The target is chymotrypsin inhibitor-2 from Pooideae: MSSVKKKPEGGNTDAAHHHSQKTEWPELVGKSVEEARKVILQDKPEARIIVLPLGTIVTMEYRIDRVRLFVDRLNTIAQVPRVG

The starting binder is an antibody Fv: VH: QVQLVQSGAEVKKPGASVKVSCKASGYTSTVAHIHWVRQAPGQGLEWMGTIRFYNGSTNYAQKFQGRVSMTRDTSTSTVYMELSSLRYEDTAVYYCARGQVGKEGGNIYVNLNALHYWGQGTLVTVSS VL: QSVLTQPASVSGSPGQSITISCTGTSSDVGLLVYVSWYQQHPGKAPKLMIYEVSKRPSGVSSRFSGSKSGNTASLTISGLQAEDEADYYCFSRPSANNWVFGGGTKLTVL

Folding the sequences together gives this model.
């Protein structure tokens, strides 16, 4: 069971304990998308990984399941990936 | 202001090892890549390898694979380069250097392609 | 394999413009898009003069400019001054895990 979430009132999914969840991957800067995908999915199995060119303008919409990977011309991670 | 301060000059015999340190001061980001570059007397700059400060992962130039080891100590903001089985031709000034790390809108960007900050250099002399 | 070739030396008179070339193989054309240039005076650490082909760091004179055409990056110094006499190196990242310097160019100001 994973997720940091604000459960709706009336839904109690977790007698389970609350865990701090990883929201940033500084260790992936300089790594390939392939390596980054493996690490992120190991840490956050529900992650929806989106690969974008570095400098792409994106919406300010926050999604707790999304991790964007901004890559340089060599297809390596140039911005610290984070949830959102 | 970022500064890279290296350990002092060393004199070593052939076959020995040397370990040079590079301490970062000022703003230090855990995502920085620290590169090591050497320069033999009268020669050009030679890239040796890089270490990611965050987790210690490394990439070495093929020429040095098997003889070079780079490590870091997060508690002191220091990286180390160790070169083993020293030869006379390893006499050189050894530099640490890193790219710029920037922040914009909560995002951290790393320049992976240029060396914005340089240490002062450490002379390693290999002689009998 | 990637090799960055620079002339061993160039010279110019005060006030002239000079250009230092840095040539890679055709297989590295896209990989050479991120070329940087370093100035090194005797006994001193290198100093970044140009990054990402043509960008100047803060504090670097506008007399220094960079460009790229085909497989060749160029550093141009206009209005040459005595203090520009130094060694100059190009640097690139041919692949994700490998970086390389050019052989260096000695600039003499006559």
């Amino acid at each position: 069971m994973s997720s940091v979430k604000k459960k709706p009132e009336g839904g109690n999914t977790d007698a389970a304990h609350h865990h701090s969840q990883k929201t940033e991957w500084p260790e992936l800067v300089g790594k390939s998308v392939e390596e980054a995908r493996k690490v992120i999915l190991q840490d956050k199995p529900e992650a929806r990984i989106i690969v974008l060119p570095l400098g792409t303008i994106v919406t300010m919409e926050y999604r707790i399941d999304r991790v964007r990977l901004f890559v340089d011309r060599l297809n390596t991670i140039a911005q610290v990936p984070r949830v959102g | 202001q970022v500064q890279l301060v290296q350990s002092g000059a060393e004199v070593k015999k052939p076959g020995a090892s040397v370990k040079v340190s590079c301490k970062a001061s000022g703003y230090t980001s855990t995502v920085a890549h620290i590169h090591w570059v050497r320069q033999a007397p009268g020669q050009g700059l030679e890239w040796m390898g890089t270490i990611r400060f965050y987790n210690g992962s490394t990439n070495y130039a093929q020429k040095f694979q098997g003889r070079v080891s780079m490590t870091r100590d997060t508690s002191t903001s220091t990286v180390y380069m160790e070169l083993s089985s020293l030869r006379y031709e390893d006499t050189a000034v050894y530099y640490c250097a890193r790219g710029q790390v920037g922040k914009e809108g909560g995002n951290i960007y790393v320049n992976l392609n240029a060396l914005h900050y340089w240490g002062q250099g450490t002379l390693v002399t290999v002689s009998s | 394999q990637s090799v960055l070739t620079q002339p061993a030396s160039v010279s110019g008179s005060p006030g002239q413009s000079i250009t230092i070339s840095c040539t890679g193989t055709s297989s590295d054309v896209g990989l050479l898009v991120y070329v940087s240039w370093y100035q090194q005076h005797p006994g001193k650490a290198p100093k970044l003069m140009i990054y990402e082909v043509s960008k100047r760091p803060s504090g670097v004179s506008s007399r220094f400019s960079g460009s790229k055409s085909g497989n060749t990056a160029s550093l141009t110094i206009s209005g040459l001054q005595a203090e520009d006499e130094a060694d100059y190196y190009c640097f690139s990242r041919p692949s994700a895990n490998n970086w390389v310097f050019g052989g260096g160019t000695k600039l003499t100001v006559l």

The site has two parts, one running from Pro26 to Lys31 and the other from Asp72 to Arg82, with Leu54 nearby. CDR-H1 and CDR-H2 face the first stretch. CDR-H3 runs along Ala78 to Arg82 and reaches across to Val29 and Gly30, while the light chain covers Asp72 to Thr76. Binder residues carry H: or L: for the heavy or light chain, and target residues have no prefix. Numbering is sequential along each chain and follows no antibody scheme. All structures and binding changes here are computed, with none measured at the bench. Each trial is built on the incumbent, the best design so far.

Trial 1 swaps H:Tyr54 to Val and L:Arg93 to Met. The predicted affinity of this variant trails far behind that of the starting design. In the incumbent, H:Tyr54 of CDR-H2 lies against Pro26 and Glu27, while L:Arg93 of CDR-L3 forms a salt bridge with Asp72, rests on Leu74 and hydrogen-bonds to Thr76. The variant cannot be placed reliably on the target. Valine lacks the ring's reach and methionine lacks the charge, so either could be responsible.

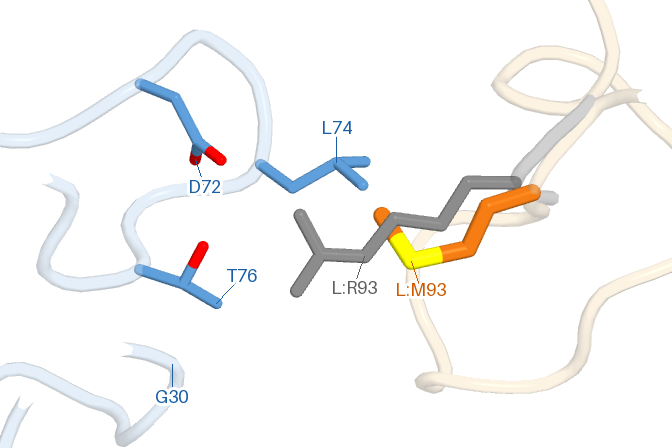
L:Arg93 to Met laid onto the earlier pose, with the old side chain gray, the new one orange, and target Gly30, Asp72, Leu74 and Thr76 blue. These views use one predicted model apiece and draw its polar contacts as dashes; the discussion ignores those that don't recur across predictions.

Trial 2 swaps L:Arg93 to Ser. In silico, affinity declines sharply relative to the incumbent, and no dependable binding geometry emerges. Replacing this arginine is therefore enough to upset the modelled complex. Serine can hydrogen-bond, but it is neutral and probably too short to serve Asp72 and Thr76.

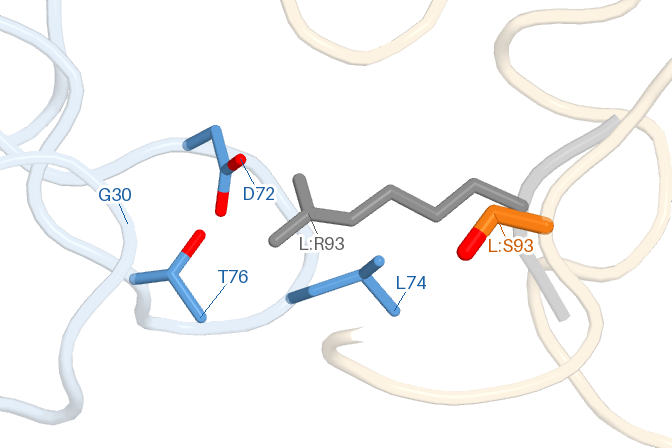
L:Arg93 to Ser laid onto the earlier pose, with target Gly30, Asp72, Leu74 and Thr76.

Trial 3 swaps H:Tyr54 to Ser and L:Arg93 to Gly. When both go into the binder, predicted affinity falls steeply, and the docking becomes uncertain. Glycine offers Asp72 no side chain, and serine leaves no ring to cover Pro26. Since losing the arginine could account for the whole drop, the value of H:Tyr54 stays unresolved.

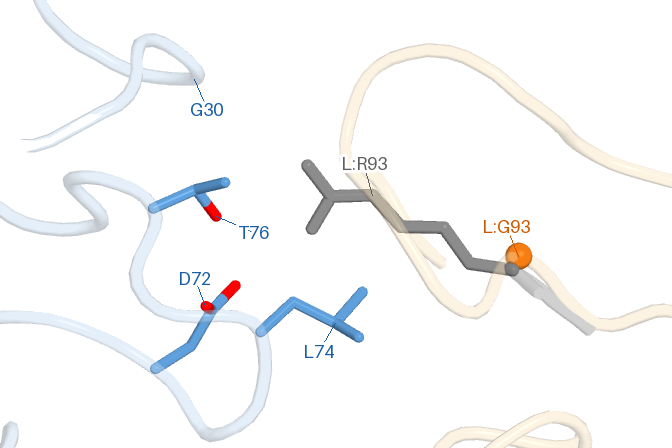
L:Arg93 to Gly overlaid on the earlier pose, beside target Gly30, Asp72, Leu74 and Thr76.

Trial 4 swaps H:Ser57 to Asp, H:Tyr109 to Lys and L:Arg93 to Ser. Under these swaps, computed affinity moves far downward. In the incumbent, H:Ser57 grazes Lys31 and H:Tyr109 leans on Gln79. An aspartate might pair with Lys31, but there is no trustworthy structure in which to check. The light-chain swap is already very costly alone, which obscures whatever the other two do.

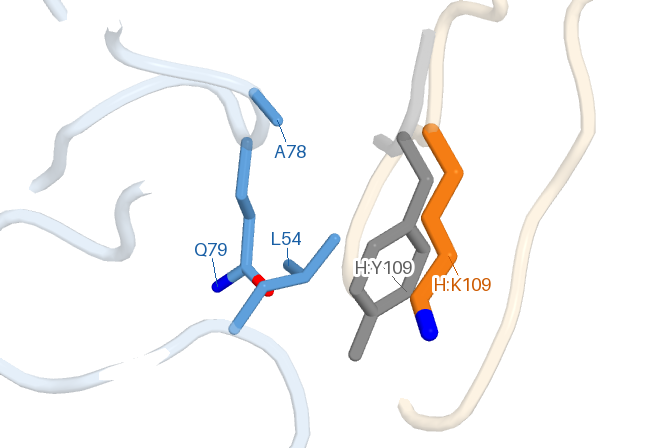
H:Tyr109 to Lys laid onto the earlier pose, with target Leu54, Ala78 and Gln79.

Trial 5 swaps L:Arg93 to Thr. Introducing it greatly lowers predicted affinity, again leaving the binder without a settled position. Threonine adds a methyl group to serine but restores neither length nor charge. Arginine seems suited here because its long stem can lie on Leu74 while its tip engages Asp72 and Thr76.

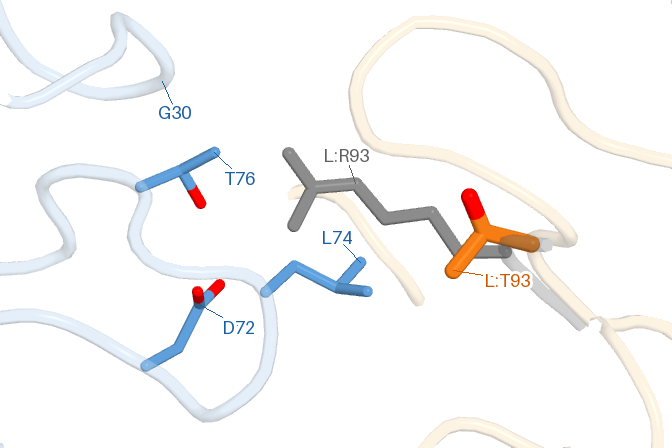
L:Arg93 to Thr overlaid on the earlier pose, near target Gly30, Asp72, Leu74 and Thr76.

Trial 6 swaps H:Arg52 to Ala and H:Asn55 to Asp, both in CDR-H2. With these in place, the binder is predicted to outperform the incumbent, and both are carried forward. H:Arg52 hydrogen-bonds to the Val29 backbone but presses a positive charge against Lys31, which alanine only brushes. Where H:Asn55 hardly reaches Glu27, aspartate sits against it and forms a salt bridge with Lys31. H:Ser57 also gains a hydrogen bond to that lysine. A better charge match around Lys31 is the likely explanation, though the two contributions cannot be separated.

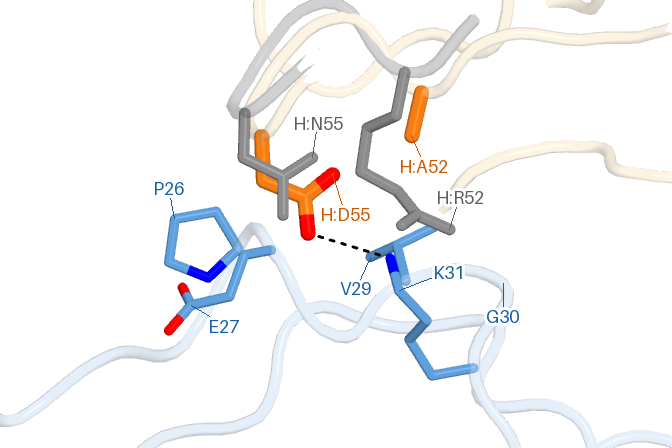
H:Arg52 to Ala and H:Asn55 to Asp, with target Pro26, Glu27, Val29, Gly30 and Lys31.

Trial 7 swaps H:Ala52 back to Arg, H:Ile108 to Thr and L:Val33 to Leu. The predicted affinity they confer exceeds that of the incumbent, so all three are kept alongside H:Asp55. The arginine hydrogen-bonds to the backbone of Val29 and Gly30, and its closeness to Lys31 may now be offset by the aspartate. H:Thr108 keeps isoleucine's backbone pairing and packing with Val80. In CDR-L1, the longer leucine extends the contact with Arg73 to include Leu74. Elsewhere, H:His33 settles against Val29 and H:Leu112 against Thr76. No single swap can claim the gain.

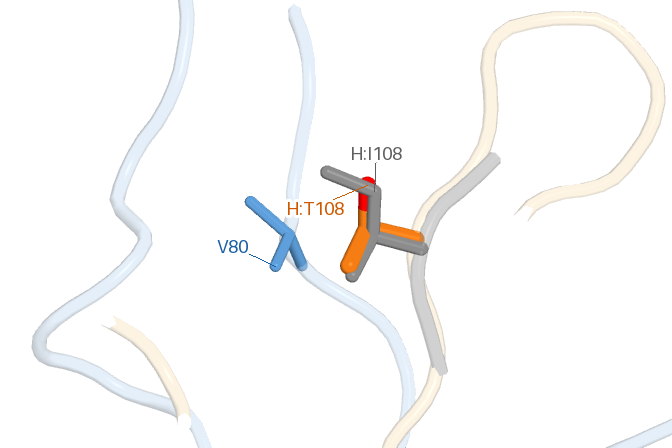
H:Ile108 to Thr beside target Val80.

Trial 8 swaps H:Asn107 to Gln. In silico, the variant's affinity declines steeply relative to the incumbent. This CDR-H3 asparagine lies against Gln79 and hydrogen-bonds to Arg82, and with glutamine no convincing complex is found. The amide is the same but sits one methylene farther out, which suggests that this position depends on exact reach.

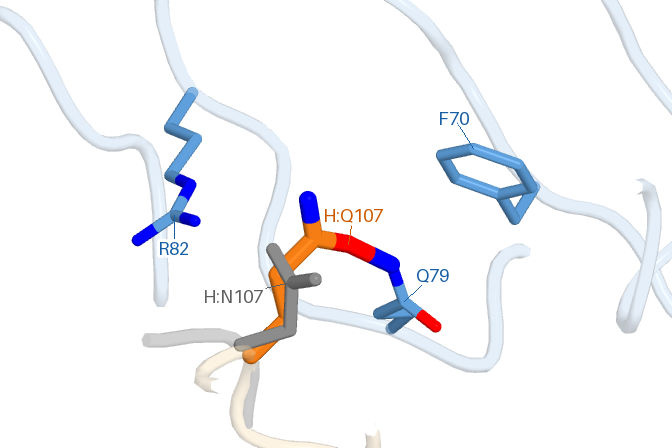
H:Asn107 to Gln, with target Phe70, Gln79 and Arg82.

Trial 9 swaps H:Tyr109 to Ile. When isoleucine goes in, predicted affinity rises, and the variant becomes the incumbent. Both side chains rest on Gln79, so the contacts do not explain the gain. One possibility is that a beta-branched residue favors the extended shape of this segment, whose neighbors H:Thr108 and H:Val110 pair with the target backbone.

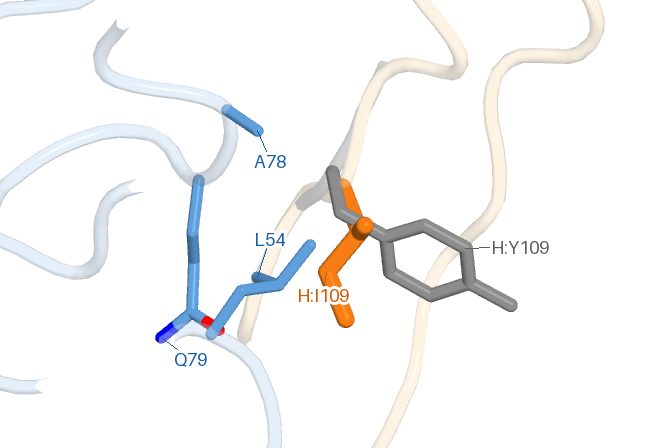
H:Tyr109 to Ile, with target Leu54, Ala78 and Gln79.

Trial 10 swaps H:Arg52 to Tyr and H:Thr108 to Leu. Under this pair, modelled affinity moves downward. Tyrosine leaves Lys31, trades the backbone hydrogen bond at Val29 for one at Pro26, and spreads over Pro26, Glu27 and Val29. Leucine keeps the Val80 contacts. H:Ile109 now reaches Leu54, but H:Val31 loses Pro26 and H:Asn107 loses a hydrogen bond to Gln79. The added bulk may shift the heavy-chain loops, though which swap matters is unclear.

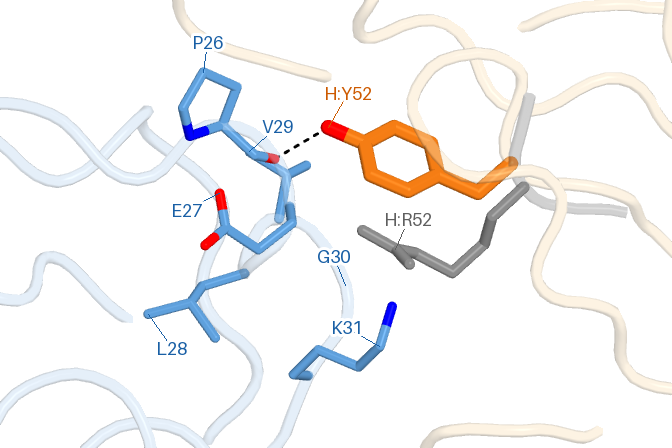
H:Arg52 to Tyr, with the target stretch from Pro26 to Lys31.

Trial 11 swaps H:Arg52 to Leu. Introducing it keeps predicted affinity about level, and the incumbent stays. Leucine touches Glu27, shedding both the Val29 hydrogen bond and the like-charge encounter with Lys31. H:Asp55 gives up its salt bridge for contact with Glu27, and H:Leu112 leaves Thr76, while H:Ser57 bonds to Lys31 and H:Val31 meets Val80. Gains and losses appear to cancel, so arginine is not essential here.

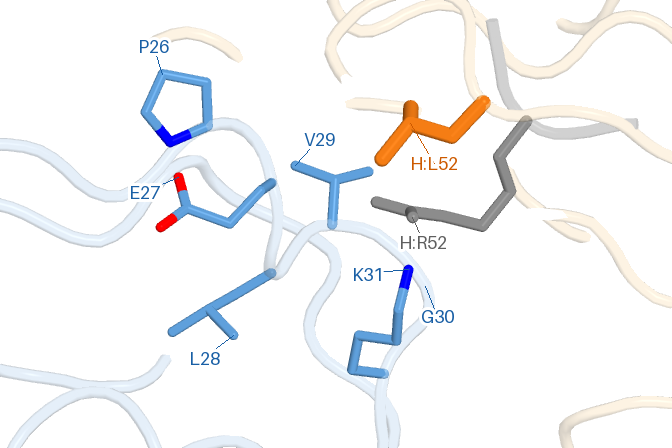
H:Arg52 to Leu, with target residues Pro26 through Lys31.

Trial 12 swaps H:Tyr54 to Phe and H:Leu112 to Trp. With both in place, the binder is predicted to underperform the incumbent. Phenylalanine still covers Pro26 and Glu27. Tryptophan keeps leucine's contact with Thr76 but exchanges Ala78 for Val29 and Gly30. The indole may be too large for this spot between the two stretches of the site, although a cost from the missing tyrosine hydroxyl cannot be excluded.

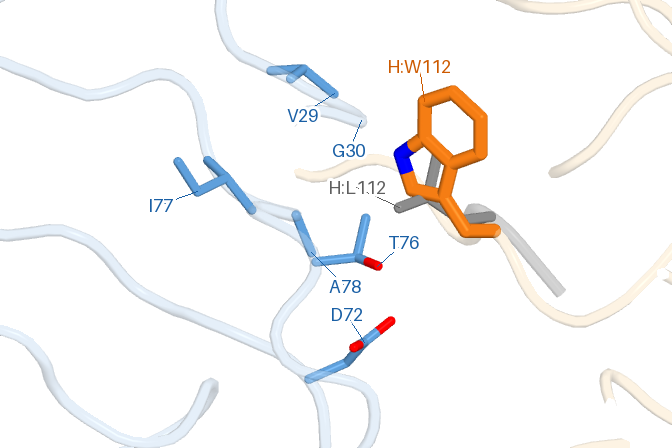
H:Leu112 to Trp, with target residues including Val29, Gly30, Thr76 and Ala78.

Trial 13 swaps H:Lys103 to Glu. The computed affinity trails that of the incumbent. Neither residue makes lasting contact with the target, so the contacts offer no explanation. Reversing the charge might alter the shape of CDR-H3 or its longer-range electrostatics.

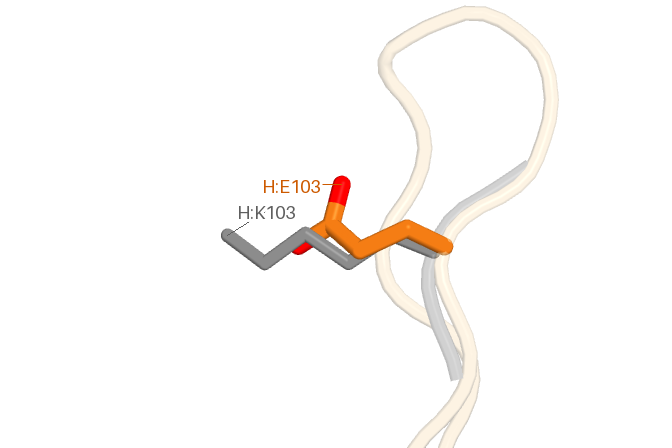
H:Lys103 to Glu, with no target residue near enough to draw.

Trial 14 swaps L:Arg93 to Met. In silico, affinity drops far below that of the incumbent, and the binding geometry is no longer credible. Methionine could in principle mimic the arginine stem against Leu74 and Thr76, but it cannot form the Asp72 salt bridge or donate a hydrogen bond to Thr76. Taken with serine and threonine, this points to the charged tip as the feature that matters.

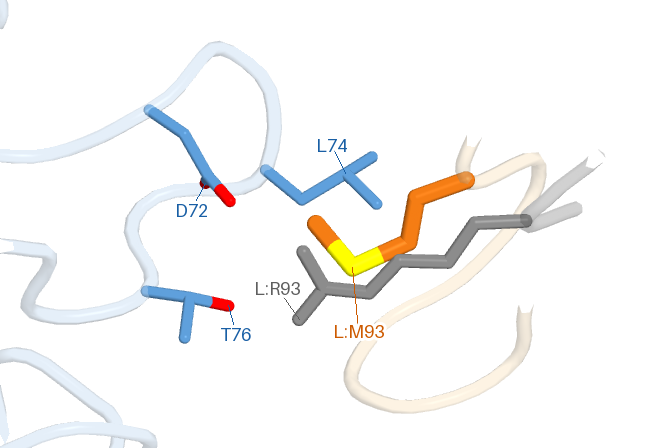
L:Arg93 to Met, with target Asp72, Leu74 and Thr76.

Trial 15 swaps H:Ile109 back to Tyr and L:Leu33 to Glu. When these go into the binder, expected affinity falls a long way. Tyrosine keeps the Gln79 contact, adds a hydrogen bond to it and touches Leu54. Glutamate forms a salt bridge with Arg73 but loses leucine's contact with Leu74. Undoing trial 9 probably accounts for part of the fall, and the salt bridge may not repay the lost nonpolar contact and the cost of stripping water from a carboxylate.

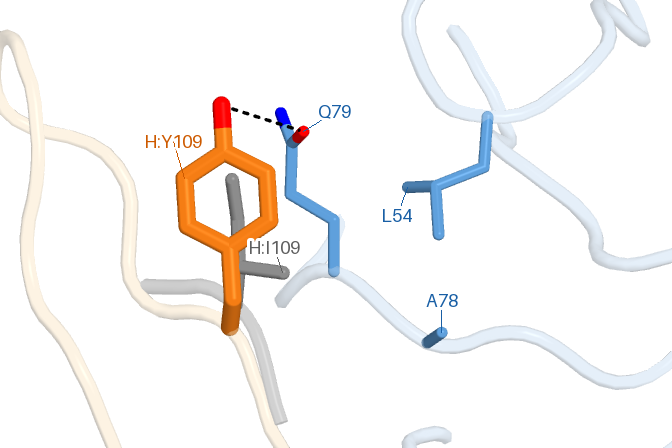
H:Ile109 to Tyr, with target Leu54, Ala78 and Gln79.

Trial 16 swaps H:Gly105 to Tyr. Under this swap, predicted affinity moves downward. Both residues only skim Arg82, so the contacts leave the result unexplained. Glycine may allow a bend in CDR-H3 that tyrosine adopts less easily.

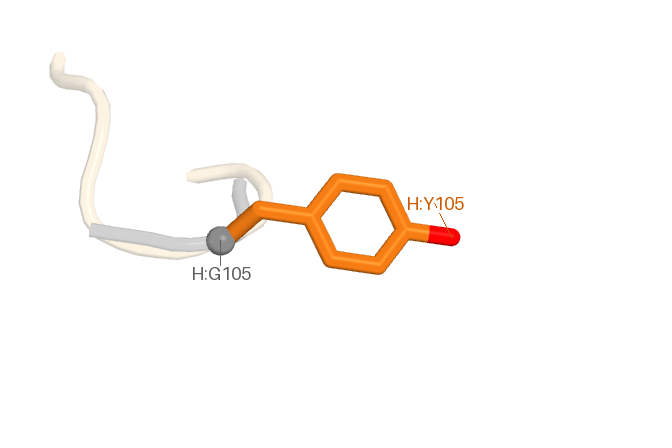
H:Gly105 to Tyr, with no target residue close enough to be shown.

The best design overall is the incumbent from trial 9: VH: QVQLVQSGAEVKKPGASVKVSCKASGYTSTVAHIHWVRQAPGQGLEWMGTIRFYDGSTNYAQKFQGRVSMTRDTSTSTVYMELSSLRYEDTAVYYCARGQVGKEGGNTIVNLNALHYWGQGTLVTVSS VL: QSVLTQPASVSGSPGQSITISCTGTSSDVGLLLYVSWYQQHPGKAPKLMIYEVSKRPSGVSSRFSGSKSGNTASLTISGLQAEDEADYYCFSRPSANNWVFGGGTKLTVL

It differs from the start by H:Asn55 to Asp, H:Ile108 to Thr, H:Tyr109 to Ile and L:Val33 to Leu. Its predicted binding is far better than that of the starting design, and its interface is modelled with confidence.

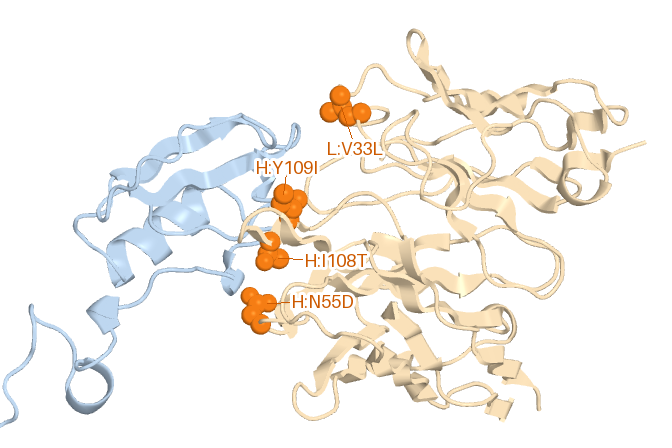
The whole final complex, with the target pale blue, the binder pale orange, and side chains that differ from the start as orange spheres.

Against this target, the predictions most clearly favor L:Arg93, pairing with Asp72 and bonding to Thr76, and the short amide of H:Asn107 beside Gln79 and Arg82. They favor a CDR-H3 that pairs its backbone with Val80 and Ala78 through H:Thr108 and H:Val110, with isoleucine preferred over tyrosine between them. An acidic H:Asp55 facing Lys31 and a nonpolar L:Leu33 over Arg73 and Leu74 also belong to the preferred design, though each arrives with other swaps. H:Tyr54 supplies a ring over Pro26 and Glu27 but is never tested alone, and H:Arg52 can give way to leucine at little predicted cost.

The predictions argue against neutral replacements for L:Arg93, lengthening H:Asn107, reversing the charge of H:Lys103 and putting a large ring in place of H:Gly105. Less certainly, since the evidence comes from combined swaps, they discourage bulky aromatics in place of H:Arg52 or H:Leu112 and an acid in place of L:Leu33, even where these create new contacts.